Designing a minibinder against an N-acetyltransferase domain-containing protein

The target is an N-acetyltransferase domain-containing protein, and the sequence used may be just one domain of it. The site combines a strand near its N-terminus, the loop leading into that strand, and a nearby helical patch.

Target sequence: MEKVYRWEKEEFVITTDKNMLDISTIHQFLTQSHWAKGINQEVICRSIEHSLTFGLFHHTRQVGFARFITDFTTFGYFCDIFILDSYQGLGLGRWLMTCCMQHPLMSQLRRIMLVTTYASWLYEKVGYLPINKENFVWEIVNPNIYQ

Starting binder, 80 residues: GKEKETERKILEIPLGKNISVRIFRVVDPNGKLSFLVKMYKYEDYDDDDNKELLLEKRFPAKDDSDLSKAINYADKLLDQ

Predicted structure:
């Protein structure tokens, strides 16, 4: 039986319950993002099916999201992390990532990774270290895949 | 006031219709932090008034980063 985790803070809730996710809100944010521009709802729904997800809600309204790509055994990668603009500046991004790292899976994986340009301070607080080896991480990018 | 222990629910892990584990953030009158894990049984998880406390365990804490210990305990408790 799959467990659902529900964190509560004031008027806000973070939950792993995929049935609560607002696909329209997630789509509106991601399709305009620089890393997933043009992504459609079908691709988003399939990515959610194969991931551990964290939805952040103000009452019943979804205002944030994080997706954890994982084999549930050895490795995981955080992506598609956002807080809606009207909810920024309230510490919700920090709270979201703190709750994500509290999920019991996170202490069971050999490696957890993410990519960030401007939020390194946040991830350092939850235990991430930068990779300082030049030419260690390699990628192939298809930047127009959703067009 | 600070004369009595304060207790605030911060996390819940339901299992089916009959069981849940709740975790509370607790601050005693001296300001000492702990996390309190309570396991409940009920006819329907929506029926808070008829729940039965099955088990309770307190985890002393230095700060909020120690919550992970209580969560790991709660997770293992539900695997039984």
């Amino acid at each position: 039986m799959e467990k659902v985790y529900r964190w509560e803070k004031e008027e806000f809730v973070i939950t792993t319950d995929k049935n609560m996710l607002d696909i329209s809100t997630i789509h509106q944010f991601l399709t305009q993002s620089h890393w997933a521009k043009g992504i459609n709802q079908e691709v988003i729904c399939r990515s959610i099916e194969h991931s551990l997800t964290f939805g952040l809600f103000h009452h019943t309204r979804q205002v944030g999201f994080a997706r954890f790509i994982t084999d549930f055994t050895t490795f995981g990668y955080f992506c598609d992390i956002f807080i809606l603009d009207s909810y920024q500046g309230l510490g919700l991004g920090r709270w979201l990532m703190t709750c994500c790292m509290q999920h019991p899976l996170m202490s069971q994986l050999r490696r957890i990774m993410l990519v960030t340009t401007y939020a390194s301070w946040l991830y350092e607080k939850v235990g991430y270290l930068p990779i300082n080896k030049e030419n260690f991480v390699w990628e192939i990018v298809n930047p127009n895949i959703y067009q | 006031g600070k004369e009595k222990e304060t207790e605030r629910k911060i996390l819940e892990i339901p299992l089916g219709k009959n069981i849940s584990v709740r975790i509370f953030r607790v601050v005693d009158p001296n300001g000492k932090l702990s996390f309190l894990v309570k396991m409940y049984k009920y006819e329907d998880y929506d029926d808070d008034d008829n729940k039965e406390l099955l088990l309770e365990k307190r985890f002393p804490a230095k700060d909020d980063s120690d919550l992970s210990k209580a969560i790991n305990y709660a997770d293992k408790l539900l695997d039984q």

All structures here, and every call on whether binding goes up or down, come from computation and have not been checked by measurement.

At the start, the binder's first strand pairs with the target's, with backbone hydrogen bonds from Ile10 to target Glu8 and from Glu12 to target Arg6. Along that binder strand, Lys9 forms a salt bridge with target Glu8, Leu11 rests on target Trp7, Ile13 on target Lys3 and Tyr5, and Leu15 on target Met1. From the binder's helix, Leu67 meets target Gln102, and Ile71 covers target Gln102 and Pro104. Binder Asp75, Leu78 and Asp79 gather around target Lys3. Every change below is in the binder, and each variant is compared with the parent, meaning the best design up to that point.

Carrying p.Arg8Lys/p.Glu12Ala, the modelled complex appears far less stable than the parent. Binder Arg8 only grazes target Glu8, while Glu12 pairs with target Arg6 through its backbone. Alanine could keep that bond and would remove a negative charge near target Glu8, yet the variant has no reliable binding pose. Its weak preference for strands may contribute, but the changes cannot be separated.

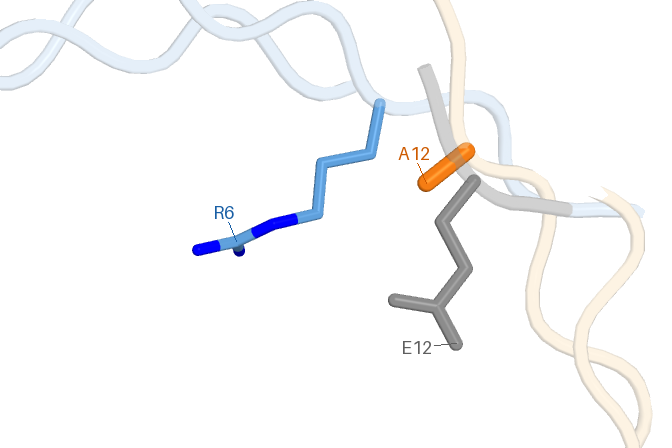
The p.Glu12Ala change beside target Arg6, with the old side chain gray, the new one orange and the target residue blue. In every panel, a dashed line is a polar contact in that particular model; the discussion ignores those that don't recur across predictions.

Once p.Glu12Asp/p.Ile13Tyr is made, the predicted interaction is severely undermined, and the binder cannot be placed with confidence. Aspartate is a poor strand former at a position paired with target Arg6, and tyrosine puts a large ring where isoleucine fits against target Lys3 and Tyr5. Either could upset the pairing.

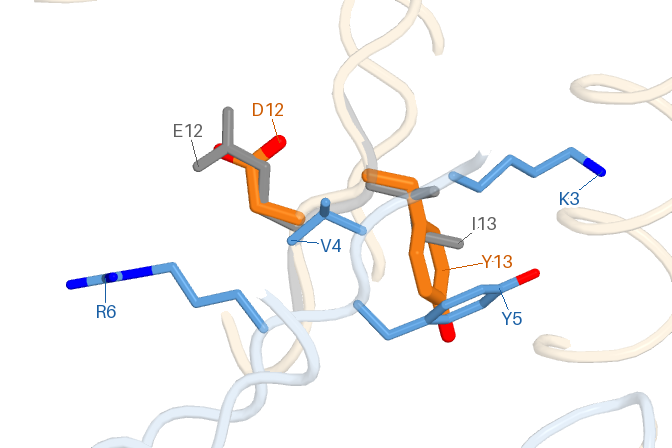
The p.Glu12Asp/p.Ile13Tyr variant overlaid on the parent's pose, with target Lys3, Val4, Tyr5 and Arg6.

The computed binding change for p.Glu12Asp/p.Leu78Trp is a large decrease. Besides shortening the side chain opposite target Arg6, this replaces the leucine lying against target Lys3 with a bulky indole. Crowding is plausible, though there is no dependable pose in which to check it.

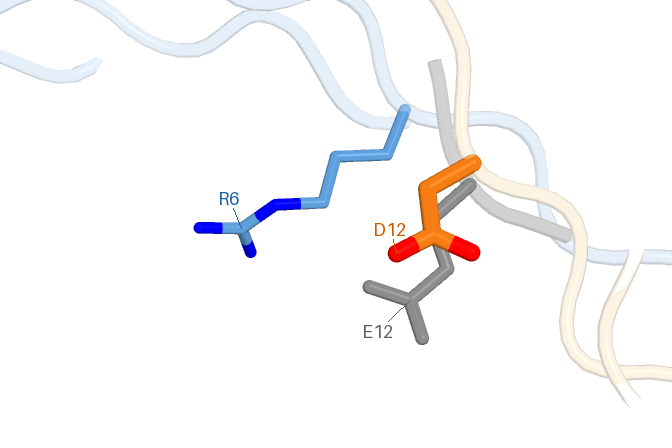
The p.Glu12Asp change next to target Arg6.

For p.Ile10Arg/p.Leu15Val, the predicted verdict is an impaired binder. Binder Arg10 keeps the backbone bond to target Glu8, but the shorter Val15 loses leucine's contact with target Met1, and the pose shifts. The lost packing may matter, although arginine could also be behind the shift.

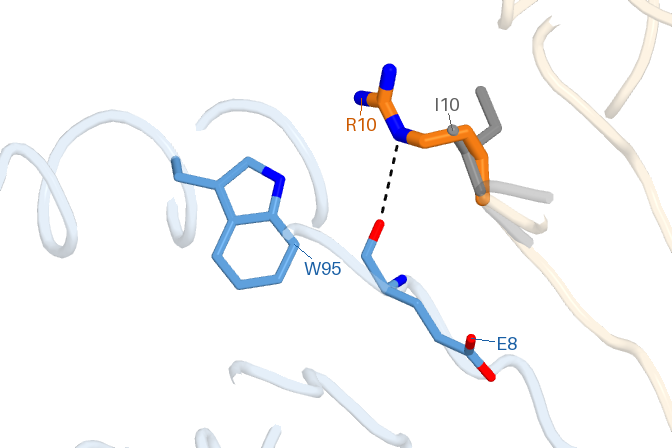
The p.Ile10Arg change with target Glu8 and Trp95.

Given p.Lys9Ser/p.Leu15Ile, predicted binding drops sharply, and no clear pose emerges. Serine cannot reproduce lysine's salt bridge to target Glu8, and isoleucine reshapes the side chain that meets target Met1. Disturbing both ends of the paired strand together may be too much.

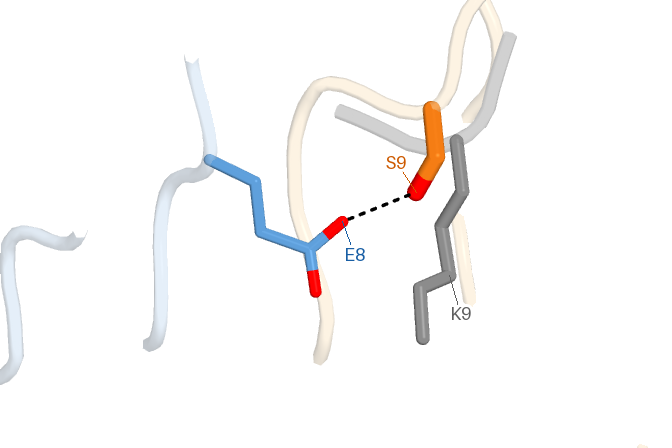
The p.Lys9Ser change beside target Glu8.

With p.Leu15Phe/p.Ile71Ala, the modelled complex looks much less stable than the parent and has no trustworthy arrangement. Alanine removes most of the hydrophobic side chain covering target Gln102 and Pro104. That is a likely cost, but the larger ring near target Met1 could share the blame.

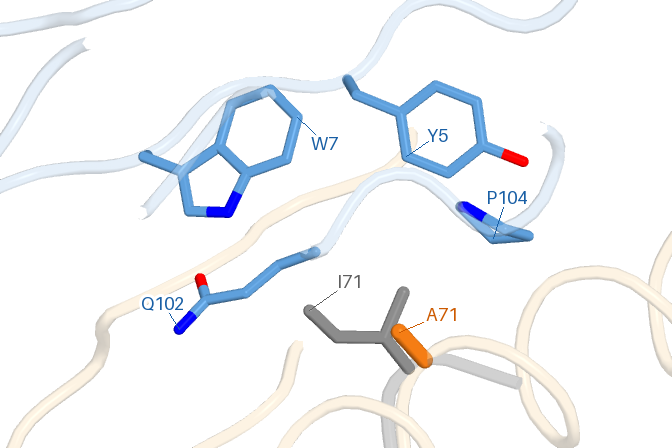
The p.Ile71Ala change among target Tyr5, Trp7, Gln102 and Pro104.

Once p.Glu12Met/p.Asp79Leu is introduced, the interaction is predicted to be badly weakened, leaving the binder's position uncertain. Leucine cannot form the salt bridge that binder Asp79 makes with target Lys3. Methionine removes the like charge near target Glu8, but any relief from that fails to rescue the pair.

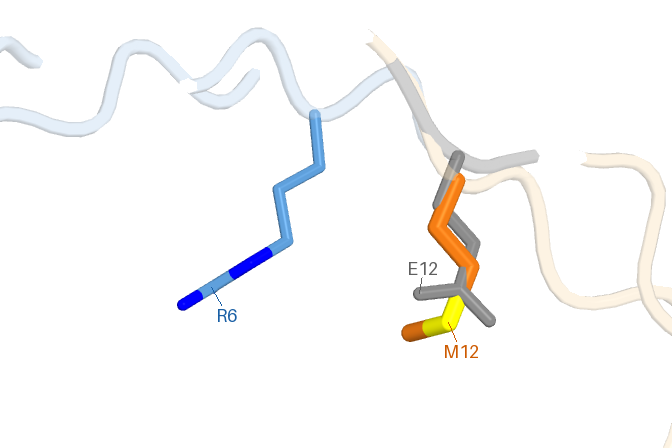
The p.Glu12Met change near target Arg6, overlaid on the parent's pose.

For p.Lys9Arg/p.Asp75Glu, the computed effect on binding is a steep decrease, with no convincing pose. Both charges are conserved, which points to geometry. Binder Asp75 forms a salt bridge with target Lys3, hydrogen-bonds to target Tyr5 and touches target Pro104, so an extra methylene may fit poorly. Arginine may also meet target Glu8 differently from lysine.

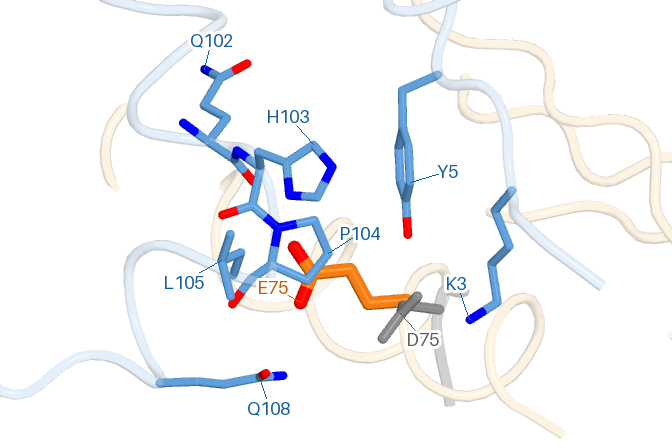
The p.Asp75Glu change on the parent's pose, with surrounding target residues including Lys3, Tyr5 and Pro104.

The p.Ile13Asp variant comes out as a severely impaired binder in the prediction, and here a single change is responsible. Isoleucine lies against target Lys3 and Tyr5, whereas the aspartate variant cannot be placed reliably. An acid near a lysine may look attractive, but this spot probably needs a nonpolar, strand-favoring side chain.

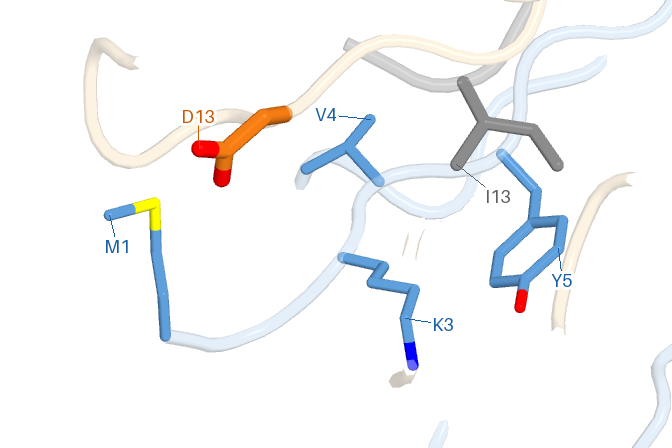
The p.Ile13Asp change on the parent's pose, with target Met1, Lys3, Val4 and Tyr5.

Given p.Ser68Gln, predicted binding rises. Serine makes no lasting target contact, while the longer glutamine reaches target Gln102, lies against it and hydrogen-bonds to its backbone, which likely explains the gain. Binder Leu67 loses its packing on target Gln102, and binder Leu11 picks up target Arg6. This variant becomes the parent.

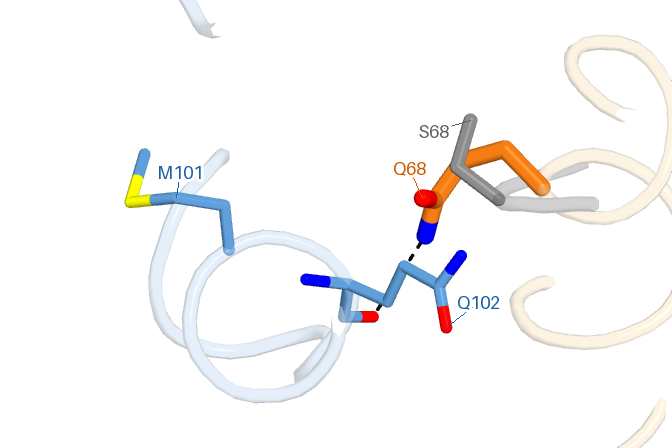
The p.Ser68Gln change with target Met101 and Gln102.

Carrying p.Gly16Val, the computed complex appears less stable than the parent. The loop glycine just brushes target Met1, and valine finds no consistent contact. Binder Leu15 also comes off target Met1, and Leu11 off target Arg6. The loop may need glycine's backbone freedom to seat the neighboring strand.

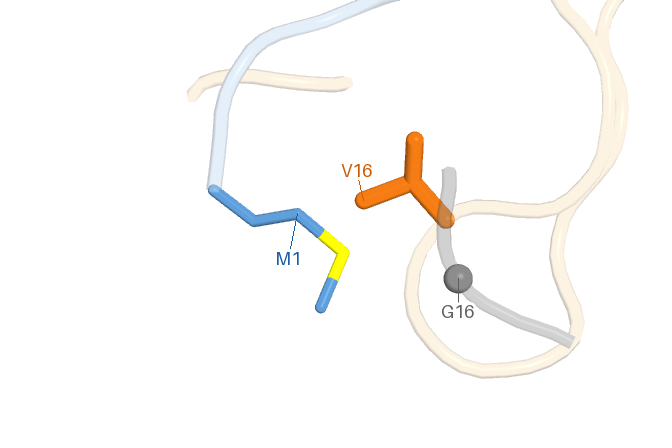
The p.Gly16Val change beside target Met1.

Once p.Leu11Phe/p.Leu67Phe is made, the predicted interaction is strengthened. Binder Phe11 keeps leucine's contacts with target Arg6 and Trp7 and adds target Tyr5. Binder Phe67 turns a glancing touch on target Gln102 into real packing, and binder Asp75 now also packs against target Tyr5. The broader rings seem to fill the interface better, though neither can be credited alone. Both are carried forward.

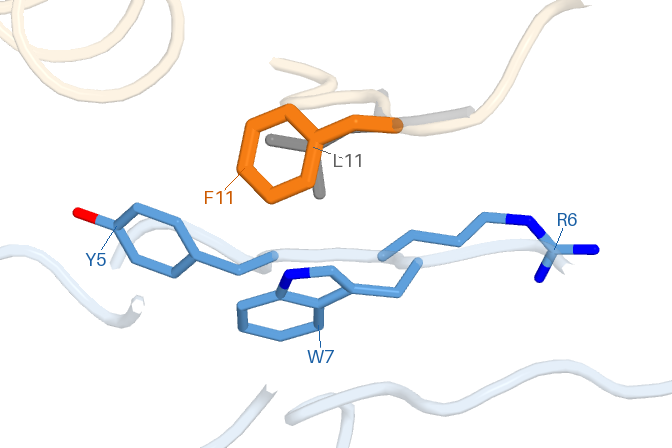
The p.Leu11Phe change with target Tyr5, Arg6 and Trp7.

The computed binding change for p.Ile10His/p.Asn72Phe is a decrease. Binder His10 retains the backbone bond to target Glu8, and Phe72 rests on target Ser107 where asparagine only skims target Pro104. However, binder Lys9 now sits near the positive target Arg6. That repulsion, or the loss of a strand-favoring isoleucine, may outweigh the added packing.

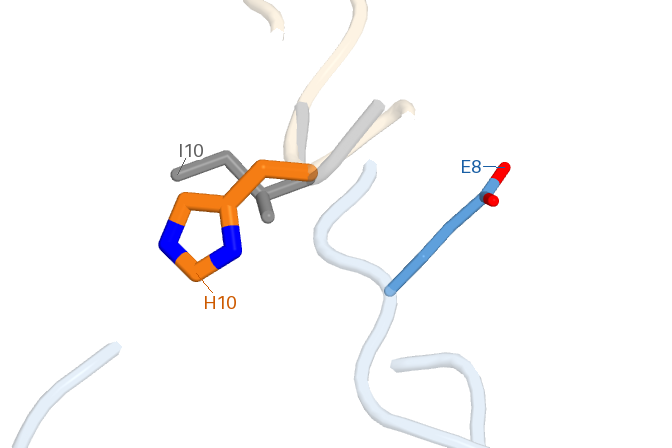
The p.Ile10His change next to target Glu8.

For p.Pro14Val/p.Leu55Lys, the predicted verdict is an improved binder. Proline leans on target Val4 but has no amide hydrogen to donate. Valine forms a backbone hydrogen bond with that residue, extending the strand pairing, and binder Leu15 gains contact with target Lys3. Binder position 55 has no stable target contact either way, so valine is the likelier cause, although it is not tested alone. Both changes enter the parent.

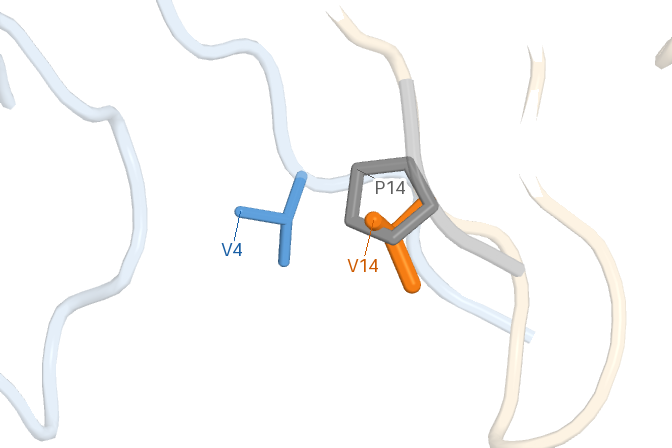
The p.Pro14Val change beside target Val4.

Given p.Leu15Val, predicted binding stays about level. Valine touches target Met1 and Lys3 just as leucine does, so a smaller hydrophobic side chain seems sufficient in this background. The parent keeps its leucine.

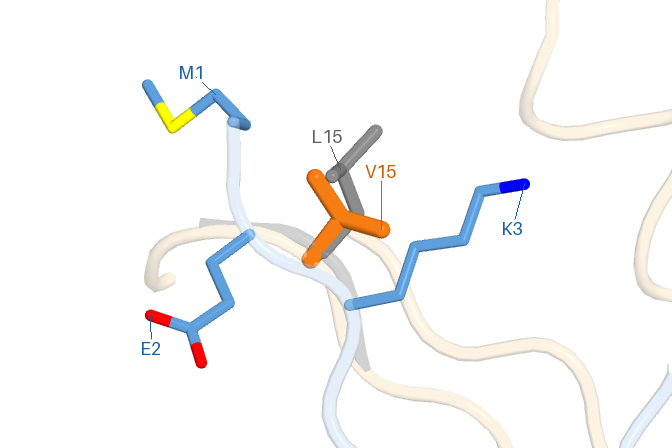
The p.Leu15Val change with target Met1, Glu2 and Lys3.

With p.Lys9Ala/p.Asp75Glu, the modelled complex appears less stable than the parent. Alanine gives up the salt bridge and hardly reaches target Glu8. Binder Glu75 still engages target Lys3, Tyr5 and Pro104, but lacks the backbone hydrogen bond that Asp75 makes to that lysine in the parent. Binder Phe11 also loses target Arg6, and Leu15 loses target Lys3. These losses apparently outweigh the easing of like-charge contacts along the strand.

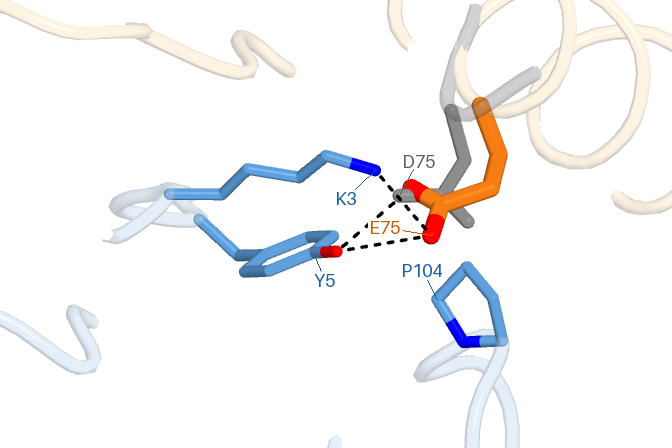
The p.Asp75Glu change among target Lys3, Tyr5 and Pro104.

Once p.Glu12Trp/p.Gly16Val is made, the predicted interaction is greatly undermined. Tryptophan keeps the backbone bond to target Arg6 and adds packing there, but binder Lys9 loses its salt bridge to target Glu8. Binder Val16 only grazes target Glu2, where glycine brushes target Met1 as well. The valine is unfavorable alone in an earlier parent, so tryptophan's share is uncertain.

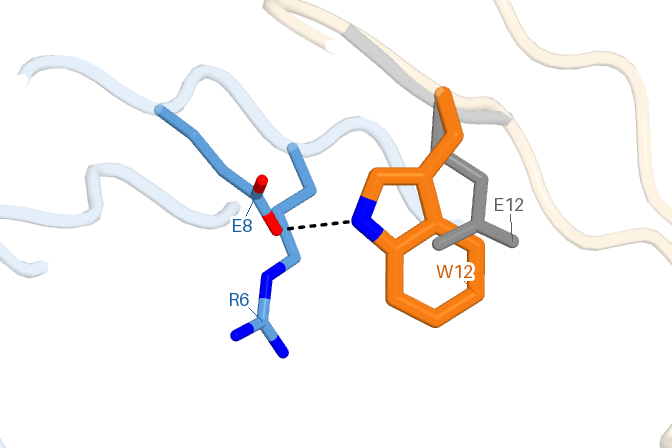
The p.Glu12Trp change with target Arg6 and Glu8.

The best design overall carries p.Leu11Phe/p.Pro14Val/p.Leu55Lys/p.Leu67Phe/p.Ser68Gln. It is predicted to bind far better than the starting design, with a confidently modelled interface.

Final sequence: GKEKETERKIFEIVLGKNISVRIFRVVDPNGKLSFLVKMYKYEDYDDDDNKELLKEKRFPAKDDSDFQKAINYADKLLDQ

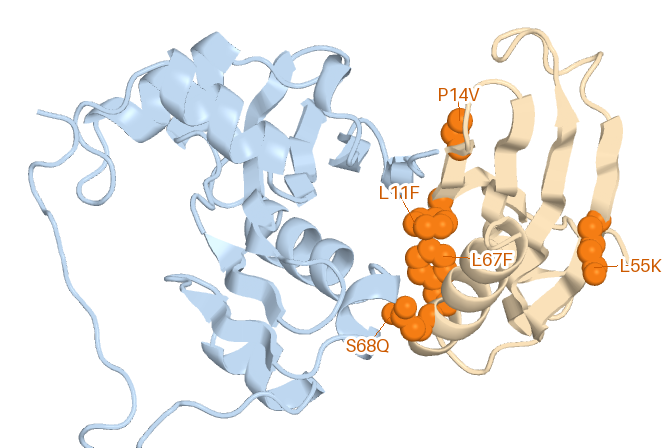
The whole final complex, with the target pale blue, the binder pale orange and side chains that differ from the start as orange spheres.

For this target, the predictions favor a binder strand whose backbone at positions 10, 12 and 14 pairs with target Glu8, Arg6 and Val4, with a strand former such as valine in place of proline at 14. On that strand they favor lysine at 9 for target Glu8, phenylalanine at 11 over target Arg6 and Trp7, isoleucine at 13 against target Lys3 and Tyr5, and leucine or valine at 15, followed by glycine. On the binder's helix they favor Phe67, Gln68 and Ile71 around target Gln102 and Pro104, then binder Asp75, Leu78 and Asp79 to give target Lys3 both opposite charge and nonpolar packing. Among the gains, only Gln68 is isolated by a single change.

The clearest things to avoid in the binder are aspartate at 13 and valine at 16. Every variant replacing binder Lys9, Ile10, Glu12 or Asp75 is also predicted to bind worse, though always alongside another change. Binder Glu12 is the instructive case: its charge looks misplaced beside target Glu8, yet none of the variants that remove it comes out ahead.